# Editing a minibinder against a UPF0102 protein

A phenylalanine ends the chain of the target, UPF0102 protein SAMN05421666_0600 from Rhodobacterales, and both the second and third helices of a 73-residue minibinder lean against it. All structures and binding changes here come from a computer model's assessment of predicted interfaces, not from measurement.

Target: MTQMLDFRNVPHASAATPAPARRDRGKRAYNSGLAAEERAVALYTAAGLRLLETRWRGKSGEIDLILADGEEVVFAEVKQARDHDAAIASLRPAQMRRIHVAGAEYLAHCPKGQLTDVRFDLAVVDGAGRCDILEGFFSHF

Starting binder: VDPTLLELARARNDEEERIALRRIWARMIALQRADETDDDPERREERRELRNRLWDRFIEASHRRWERRAARQ

Predicted complex (target, then binder):
């Protein structure tokens, strides 16, 4: 599934089954970027996290999902691919870096600022709609 | 050698490593912000080179930390 950081070896939560599909566009919407983000949000909220922002734009980049896990702020990038190894292999170093800079911009608006604990996750959605969260895959500090 | 990289290299446990990573992150952000107000080409290139070195160590250490956590389950 995932490279050296094989998906099989990380904590994850299984995606919840969505409500009966909207019949038109079901499969394509299911695999679109919006559908992949919706799957990730469903998994996070089922695990008890609270959604704060979607597609938040900072000066340095965009963050797909921002969530709260208690006092911790979670920044998540959502990748979709035919399998989890392909999703990880498609990660671009510059994007990982931009997400970290954008996260710092977001924290400036948080009550605790730089004292906020943060986690940068990779959420992987495959072609079957399975969503798995690689918690702290980018960093956790 | 930038002091934050020395701090990371000297970290003896998970907590010291976490603190060093947070400081490297803050250092990279400060260097990027300096690009917004100081456009001297030589200083800009120096900041870019340092940011690249900081980033490489930061992400490598972060991935090692993630791997260690994954191995403990």
């Amino acid at each position: 599934m995932t490279q050296m950081l094989d998906f099989r070896n990380v904590p994850h939560a299984s995606a919840a089954t969505p409500a009966p599909a909207r019949r038109d566009r079901g499969k394509r919407a299911y695999n679109s970027g919006l559908a992949a983000e919706e799957r990730a949000v469903a998994l996070y909220t089922a695990a008890g996290l609270r959604l704060l922002e979607t597609r938040w734009r900072g000066k340095s980049g965009e963050i797909d999902l921002i969530l709260a896990d208690g006092e911790e702020v979670v920044f998540a990038e959502v990748k979709q691919a035919r399998d989890h190894d392909a999703a990880i292999a498609s990660l671009r170093p510059a994007q990982m870096r931009r997400i970290h800079v954008a996260g710092a911009e977001y924290l400036a608006h948080c009550p605790k600022g730089q004292l906020t604990d943060v986690r940068f996750d990779l959420a992987v959605v495959d072609g079957a709609g399975r969503c798995d969260i690689l918690e702290g895959f980018f960093s956790h500090f | 050698v930038d002091p934050t990289l020395l701090e990371l290299a000297r970290a003896r446990n998970d907590e010291e490593e976490r603190i060093a990573l947070r400081r490297i992150w803050a250092r990279m952000i400060a260097l990027q912000r300096a690009d917004e107000t100081d456009d001297d080409p030589e200083r800009r290139e120096e900041r870019r080179e340092l940011r690249n070195r900081l980033w490489d160590r930061f992400i490598e250490a972060s991935h090692r930390r993630w791997e260690r956590r994954a191995a403990r389950q």

That phenylalanine is target F141. The site also includes the segment leading up to it from L134, a helix bearing M96, R97 and H100, and the Q114–D117 loop. Edits always name binder residues, and each mutant is built from and compared with the incumbent, the best design so far.

## Q32D/R51E/W55Y/W66N

Q: What does Q32D/R51E/W55Y/W66N do to the starting design?

A: It brings a large predicted loss, with no reliable pose. Binder W55 originally lies against target M96, R97 and H100, and binder W66 against target L134, G136 and F137. Shrinking both tryptophans may outweigh any relief of repulsion between binder R51 and target R97.

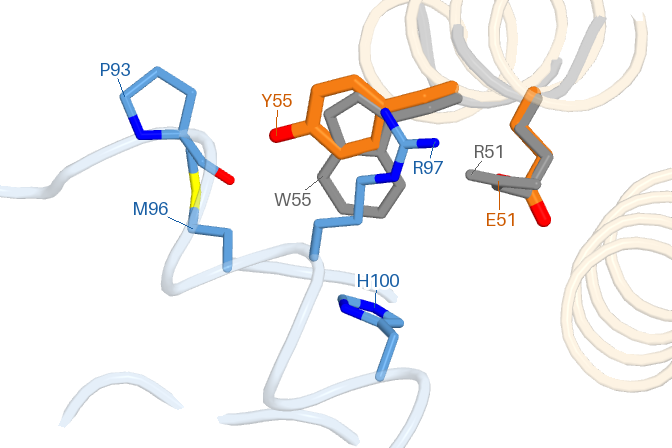
W55Y/R51E laid onto the earlier pose, with old side chains gray, new ones orange, and target residues including M96, R97 and H100 blue. Dashes in these pictures mark polar contacts in a single prediction; only those that persist from model to model count as bonds in the text.

## R22G/F58D/E67Y/R69M

Q: How does R22G/F58D/E67Y/R69M fare?

A: Computed binding falls sharply, and the binder cannot be placed with confidence. Glycine cannot reproduce binder R22's salt bridge to target D117, while F58D puts a charge where a ring met target H100, S139 and F141. Either could be costly.

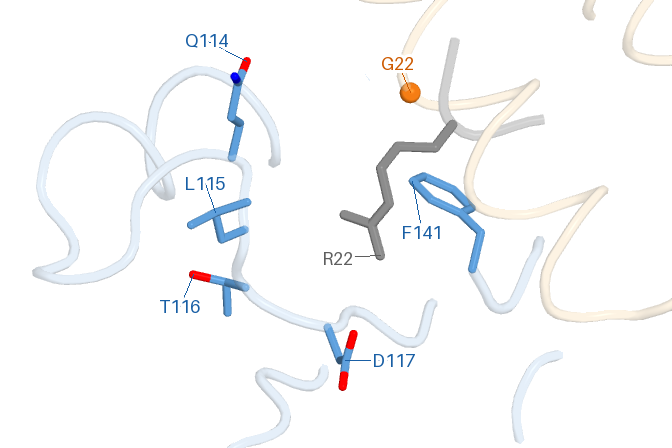
R22G on the earlier pose, with target Q114–D117 and F141.

## Q32L/W55E

Q: What follows from Q32L/W55E?

A: A predicted loss. Binder L32 touches target V101 as glutamine did, but binder E55 keeps only target R97, giving up M96 and H100, and the pose shifts. A complementary charge seems a poor substitute for tryptophan's broad surface.

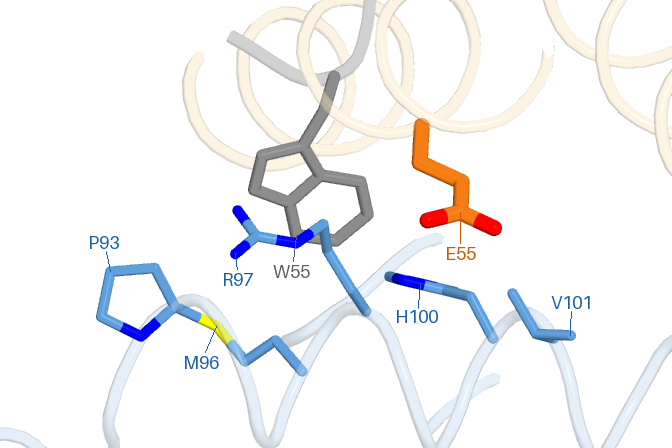
W55E with target M96, R97 and H100.

## R18F/W55Q

Q: Which way does R18F/W55Q move computed binding?

A: Far down, leaving no dependable pose. In the incumbent, binder R18 rests on target F141 and binder W55 on the target helix. Losing the tryptophan is a plausible cause, though R18F may contribute.

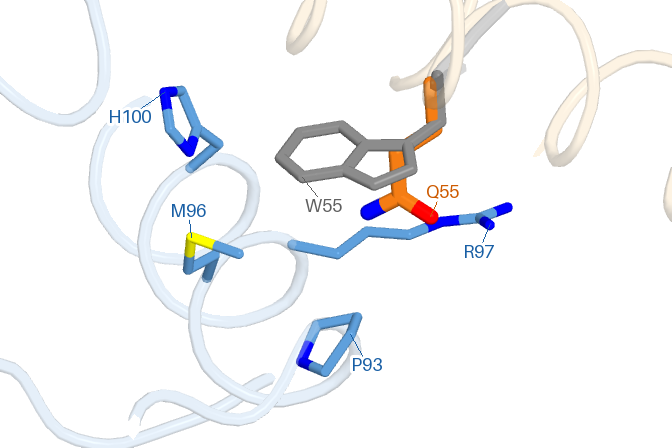
W55Q on the earlier pose, with target M96, R97 and H100.

## R10Q/R51Y/H63R/W66K

Q: What happens with R10Q/R51Y/H63R/W66K?

A: The predicted loss is large and the placement uncertain. Binder H63 and W66, on helix 3, both touched target F137. Flexible, positively charged replacements probably suit that aromatic surface less well.

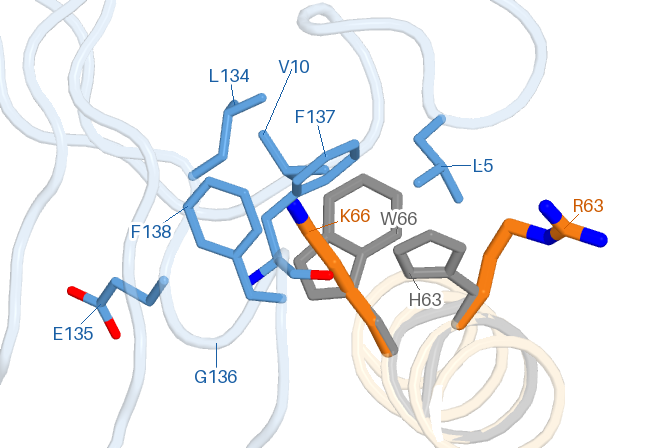
W66K/H63R on the earlier pose, with target L134–F138.

## Q32K/I59F

Q: How does Q32K/I59F compare?

A: It gives a large predicted gain and becomes the incumbent. Binder I59 touched target F138; the phenylalanine instead lies against target M96, R97 and H100, and binder D56 gains a salt bridge to target R97. Since binder position 32 lets go of target V101, the new ring is the likelier cause, although it is not tested alone.

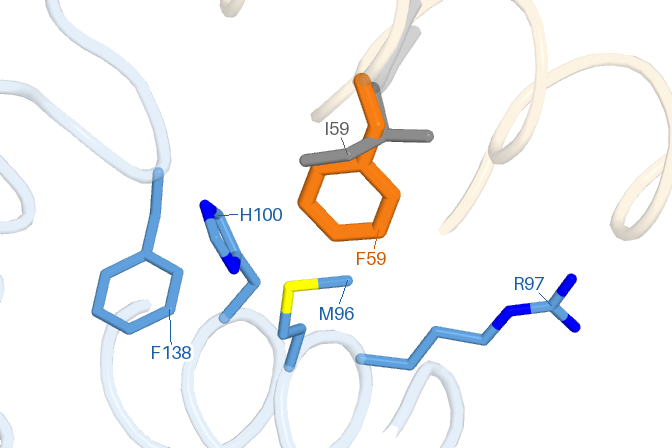
I59F with target M96, R97, H100 and F138.

## R33L/R43E/N52D/F59L

Q: What is the effect of R33L/R43E/N52D/F59L?

A: Computed binding drops steeply. Binder L59 retains target M96 but not R97 or H100. Binder D52 forms a salt bridge with target R97, while binder D56 loses its own. Binder positions 33 and 43 make no lasting contact, so suspicion falls on the missing ring.

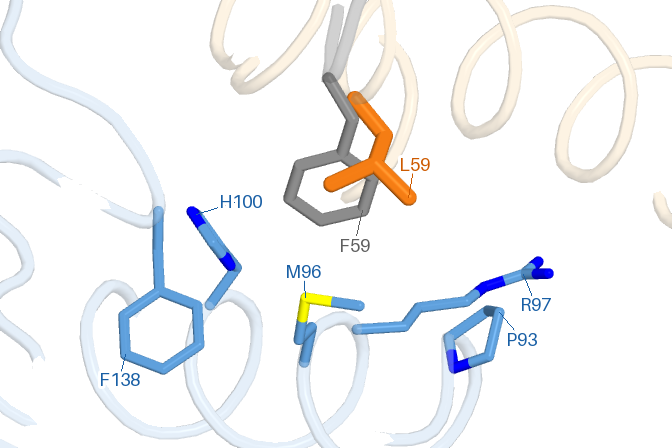
F59L with target M96, R97 and H100.

## W25F/W55M/F59V/S62T

Q: Where does W25F/W55M/F59V/S62T lead?

A: To a large predicted loss. The pose moves, binder F25 lacks the tryptophan's hydrogen bond to the target H100 backbone, and binder V59 reaches only target R97. Helix 2 finds new contacts, including target V118 and F120, but these apparently cannot repay the shrinking of three aromatic side chains.

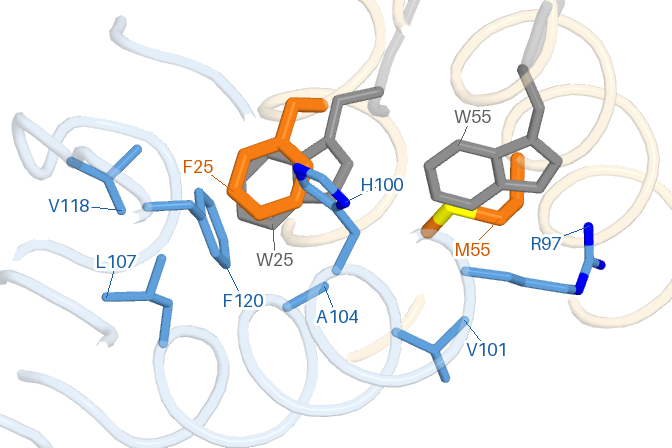
W25F/W55M with target R97, H100, V118 and F120.

## L6I/R33E/E46R/F59L

Q: What comes of L6I/R33E/E46R/F59L?

A: Computed binding goes far down. Of the edited positions, only 59 steadily touches the target, and leucine again keeps target M96 while losing R97 and H100. Hydrophobicity alone seems insufficient here.

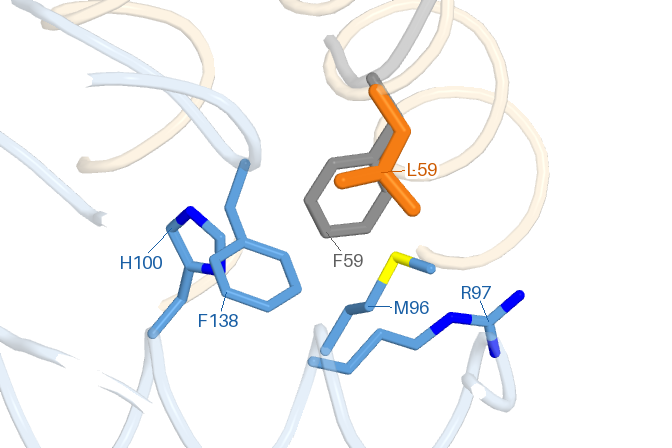
F59L beside target M96, R97, H100 and F138.

## W55S/F59L

Q: How does the helix 3 pair W55S/F59L perform?

A: This mutant shows a large predicted loss and has no trustworthy pose. Both original rings covered target R97 and H100, and serine and leucine probably leave too little surface to hold that helix.

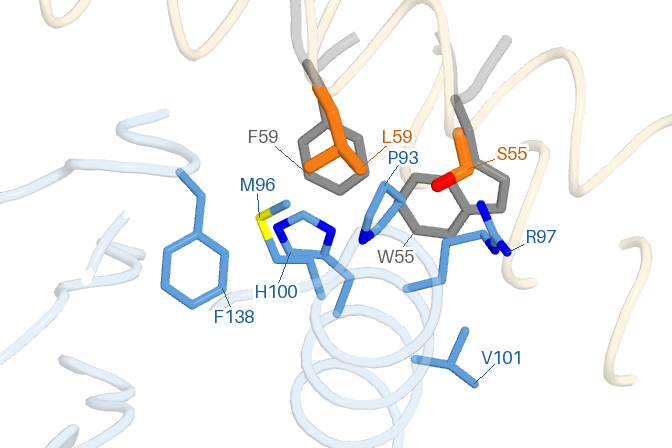
F59L/W55S with target M96, R97, H100 and V101.

## L21V/F59M

Q: What about L21V/F59M?

A: Computed binding falls heavily. Binder V21 sits more firmly on target F141 than leucine did, but binder M59 only grazes target M96, H100 and F138. Salt bridges from binder R18 and D56 also disappear. A flexible chain seems unable to stand in for the flat ring.

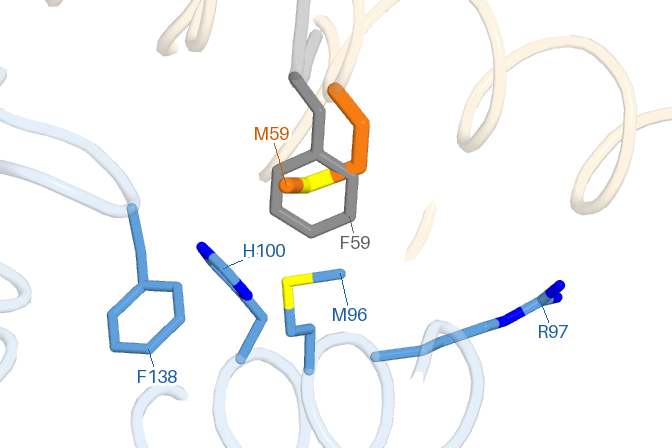
F59M with target M96, H100 and F138.

## E7A/W66F

Q: What does E7A/W66F change?

A: Computed binding goes up, and both edits carry forward. Binder F66 gives up tryptophan's hydrogen bond to the target E135 backbone but nestles against target L134, E135 and F137. Binder W25 also gains contact with target Q114. With binder position 7 off the interface on helix 1, a better fit of the smaller ring is the likelier explanation.

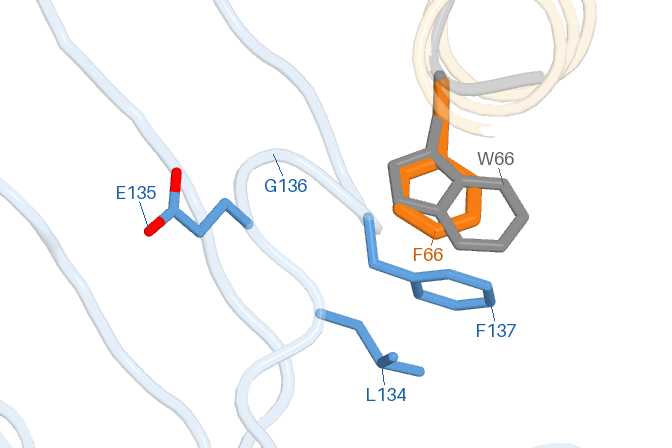
W66F with target L134–F137.

## F58S/H63Y

Q: How does F58S/H63Y turn out?

A: It produces a large predicted loss, without a credible pose. Binder F58 spanned target H100, S139 and F141, whereas binder H63 only brushed the target. Removing the ring that links the target's helix and tail probably matters more.

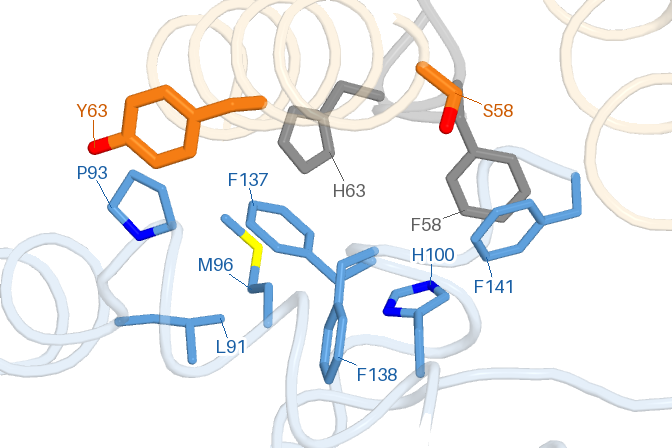
F58S/H63Y with target M96, H100, F137 and F141.

## N52E/W55D

Q: What results from N52E/W55D?

A: Computed binding plunges. Binder E52 loses asparagine's hydrogen bond to target R97. Binder D55 forms a salt bridge with that arginine, but tryptophan's packing against target R97, H100 and V101 is gone and the binder shifts. Again, charge pairing does not appear to replace a large ring.

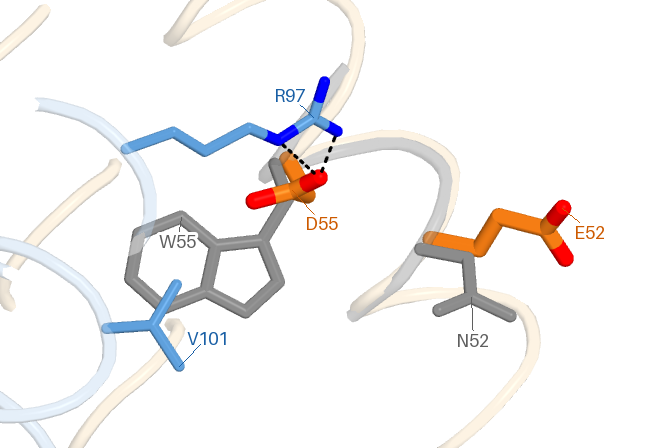
W55D/N52E with target R97 and V101, the old binder laid onto the new pose.

## R22K/K32Y/T37I/N52D

Q: How does R22K/K32Y/T37I/N52D fare?

A: A predicted gain makes it the incumbent. Binder Y32 restores contact with target V101, and binder D52 turns a hydrogen bond to target R97 into a salt bridge. Binder K22 releases target Q114 and L115 but still pairs with D117, while binder I37 stays clear of the interface. The tyrosine and aspartate may both help, but neither is isolated.

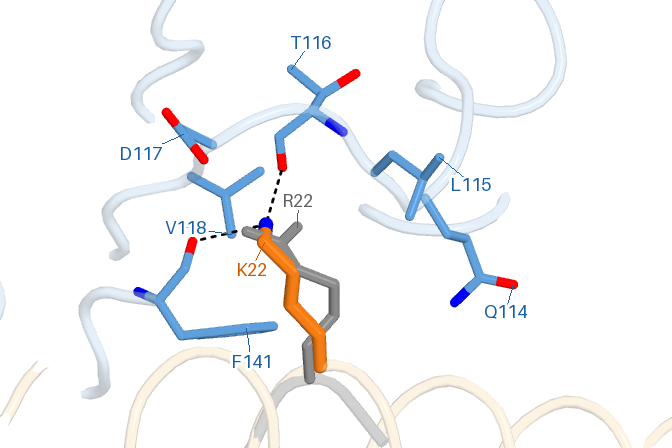
R22K with target Q114–V118 and F141.

## D56W/F59T

Q: Which way does D56W/F59T move computed binding?

A: Down. Neither new side chain holds a steady contact, so the ring's packing against target M96, R97 and H100 is lost. An aromatic residue one helical turn away apparently cannot take over.

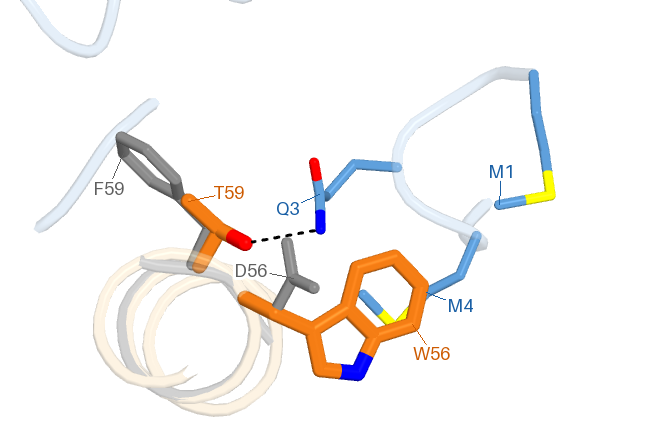
F59T/D56W with target M1, Q3 and M4, the old binder laid onto the new pose.

## S62D/F66Y

Q: What does S62D/F66Y do?

A: The result is a predicted loss. Binder D62 adds a hydrogen bond to the target H140 backbone, but binder Y66 trades target L134 and E135 for G136, and binder F59 slips off target R97. The lost packing may outweigh the new bond.

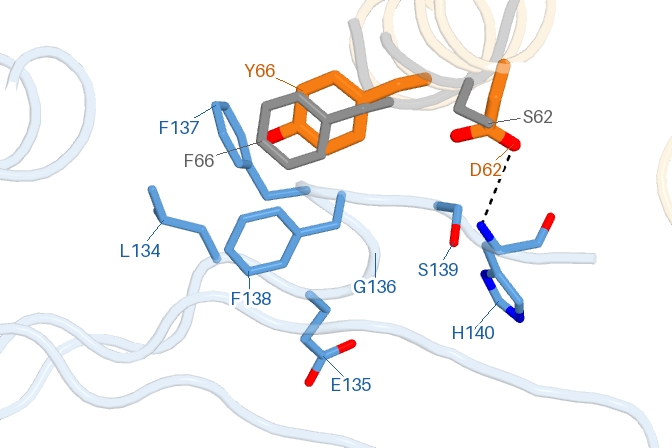
F66Y/S62D with target L134–H140.

## F59Q/F66R

Q: How does F59Q/F66R compare?

A: Computed binding declines sharply. Binder Q59 merely skims target H100. Binder R66 touches target F137 and hydrogen-bonds to its backbone, but leaves target L134 and E135. Both polar replacements seem to cover the site less well than the rings.

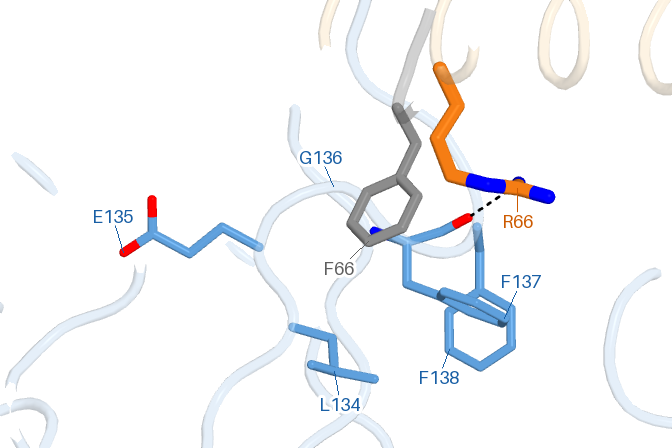
F66R with target L134–F138.

## What this target wants

The best design is the R22K/K32Y/T37I/N52D mutant. Relative to the start, it carries E7A/R22K/Q32Y/T37I/N52D/I59F/W66F and shows a large predicted gain.

Final binder: VDPTLLALARARNDEEERIALKRIWARMIALYRADEIDDDPERREERRELRDRLWDRFFEASHRRFERRAARQ

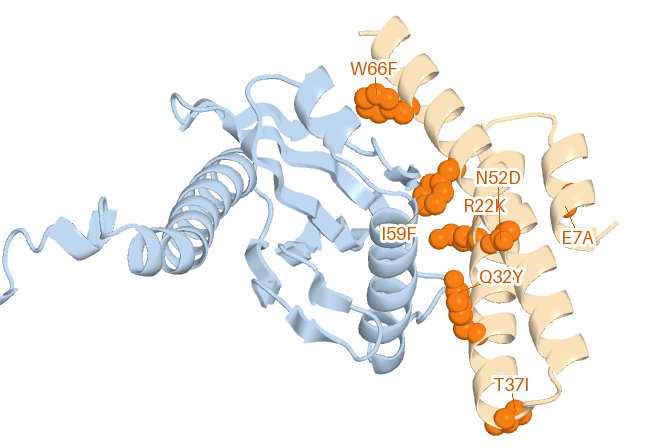
The final complex, with the target pale blue, the binder pale orange and side chains changed from the start as orange spheres.

The predictions favor an aromatic face on binder helix 3: W55 and F59 against the target helix around R97 and H100, binder F58 reaching target F141, and binder F66 against target L134 and F137. On helix 2, binder W25, I29 and Y32 extend the packing over target V101, A104 and L107.

Around this core, the favored design matches charges, with binder R18 and K22 facing target D117 and binder D52 facing target R97. Binder R65 and R69 hydrogen-bond to the backbone of the target's tail.

The predictions argue against smaller or more polar replacements at binder positions 55, 58 and 59, against polar or charged ones at 66, and against trading ring packing for a salt bridge or hydrogen bond. Because every mutant combines edits, these preferences remain inferences.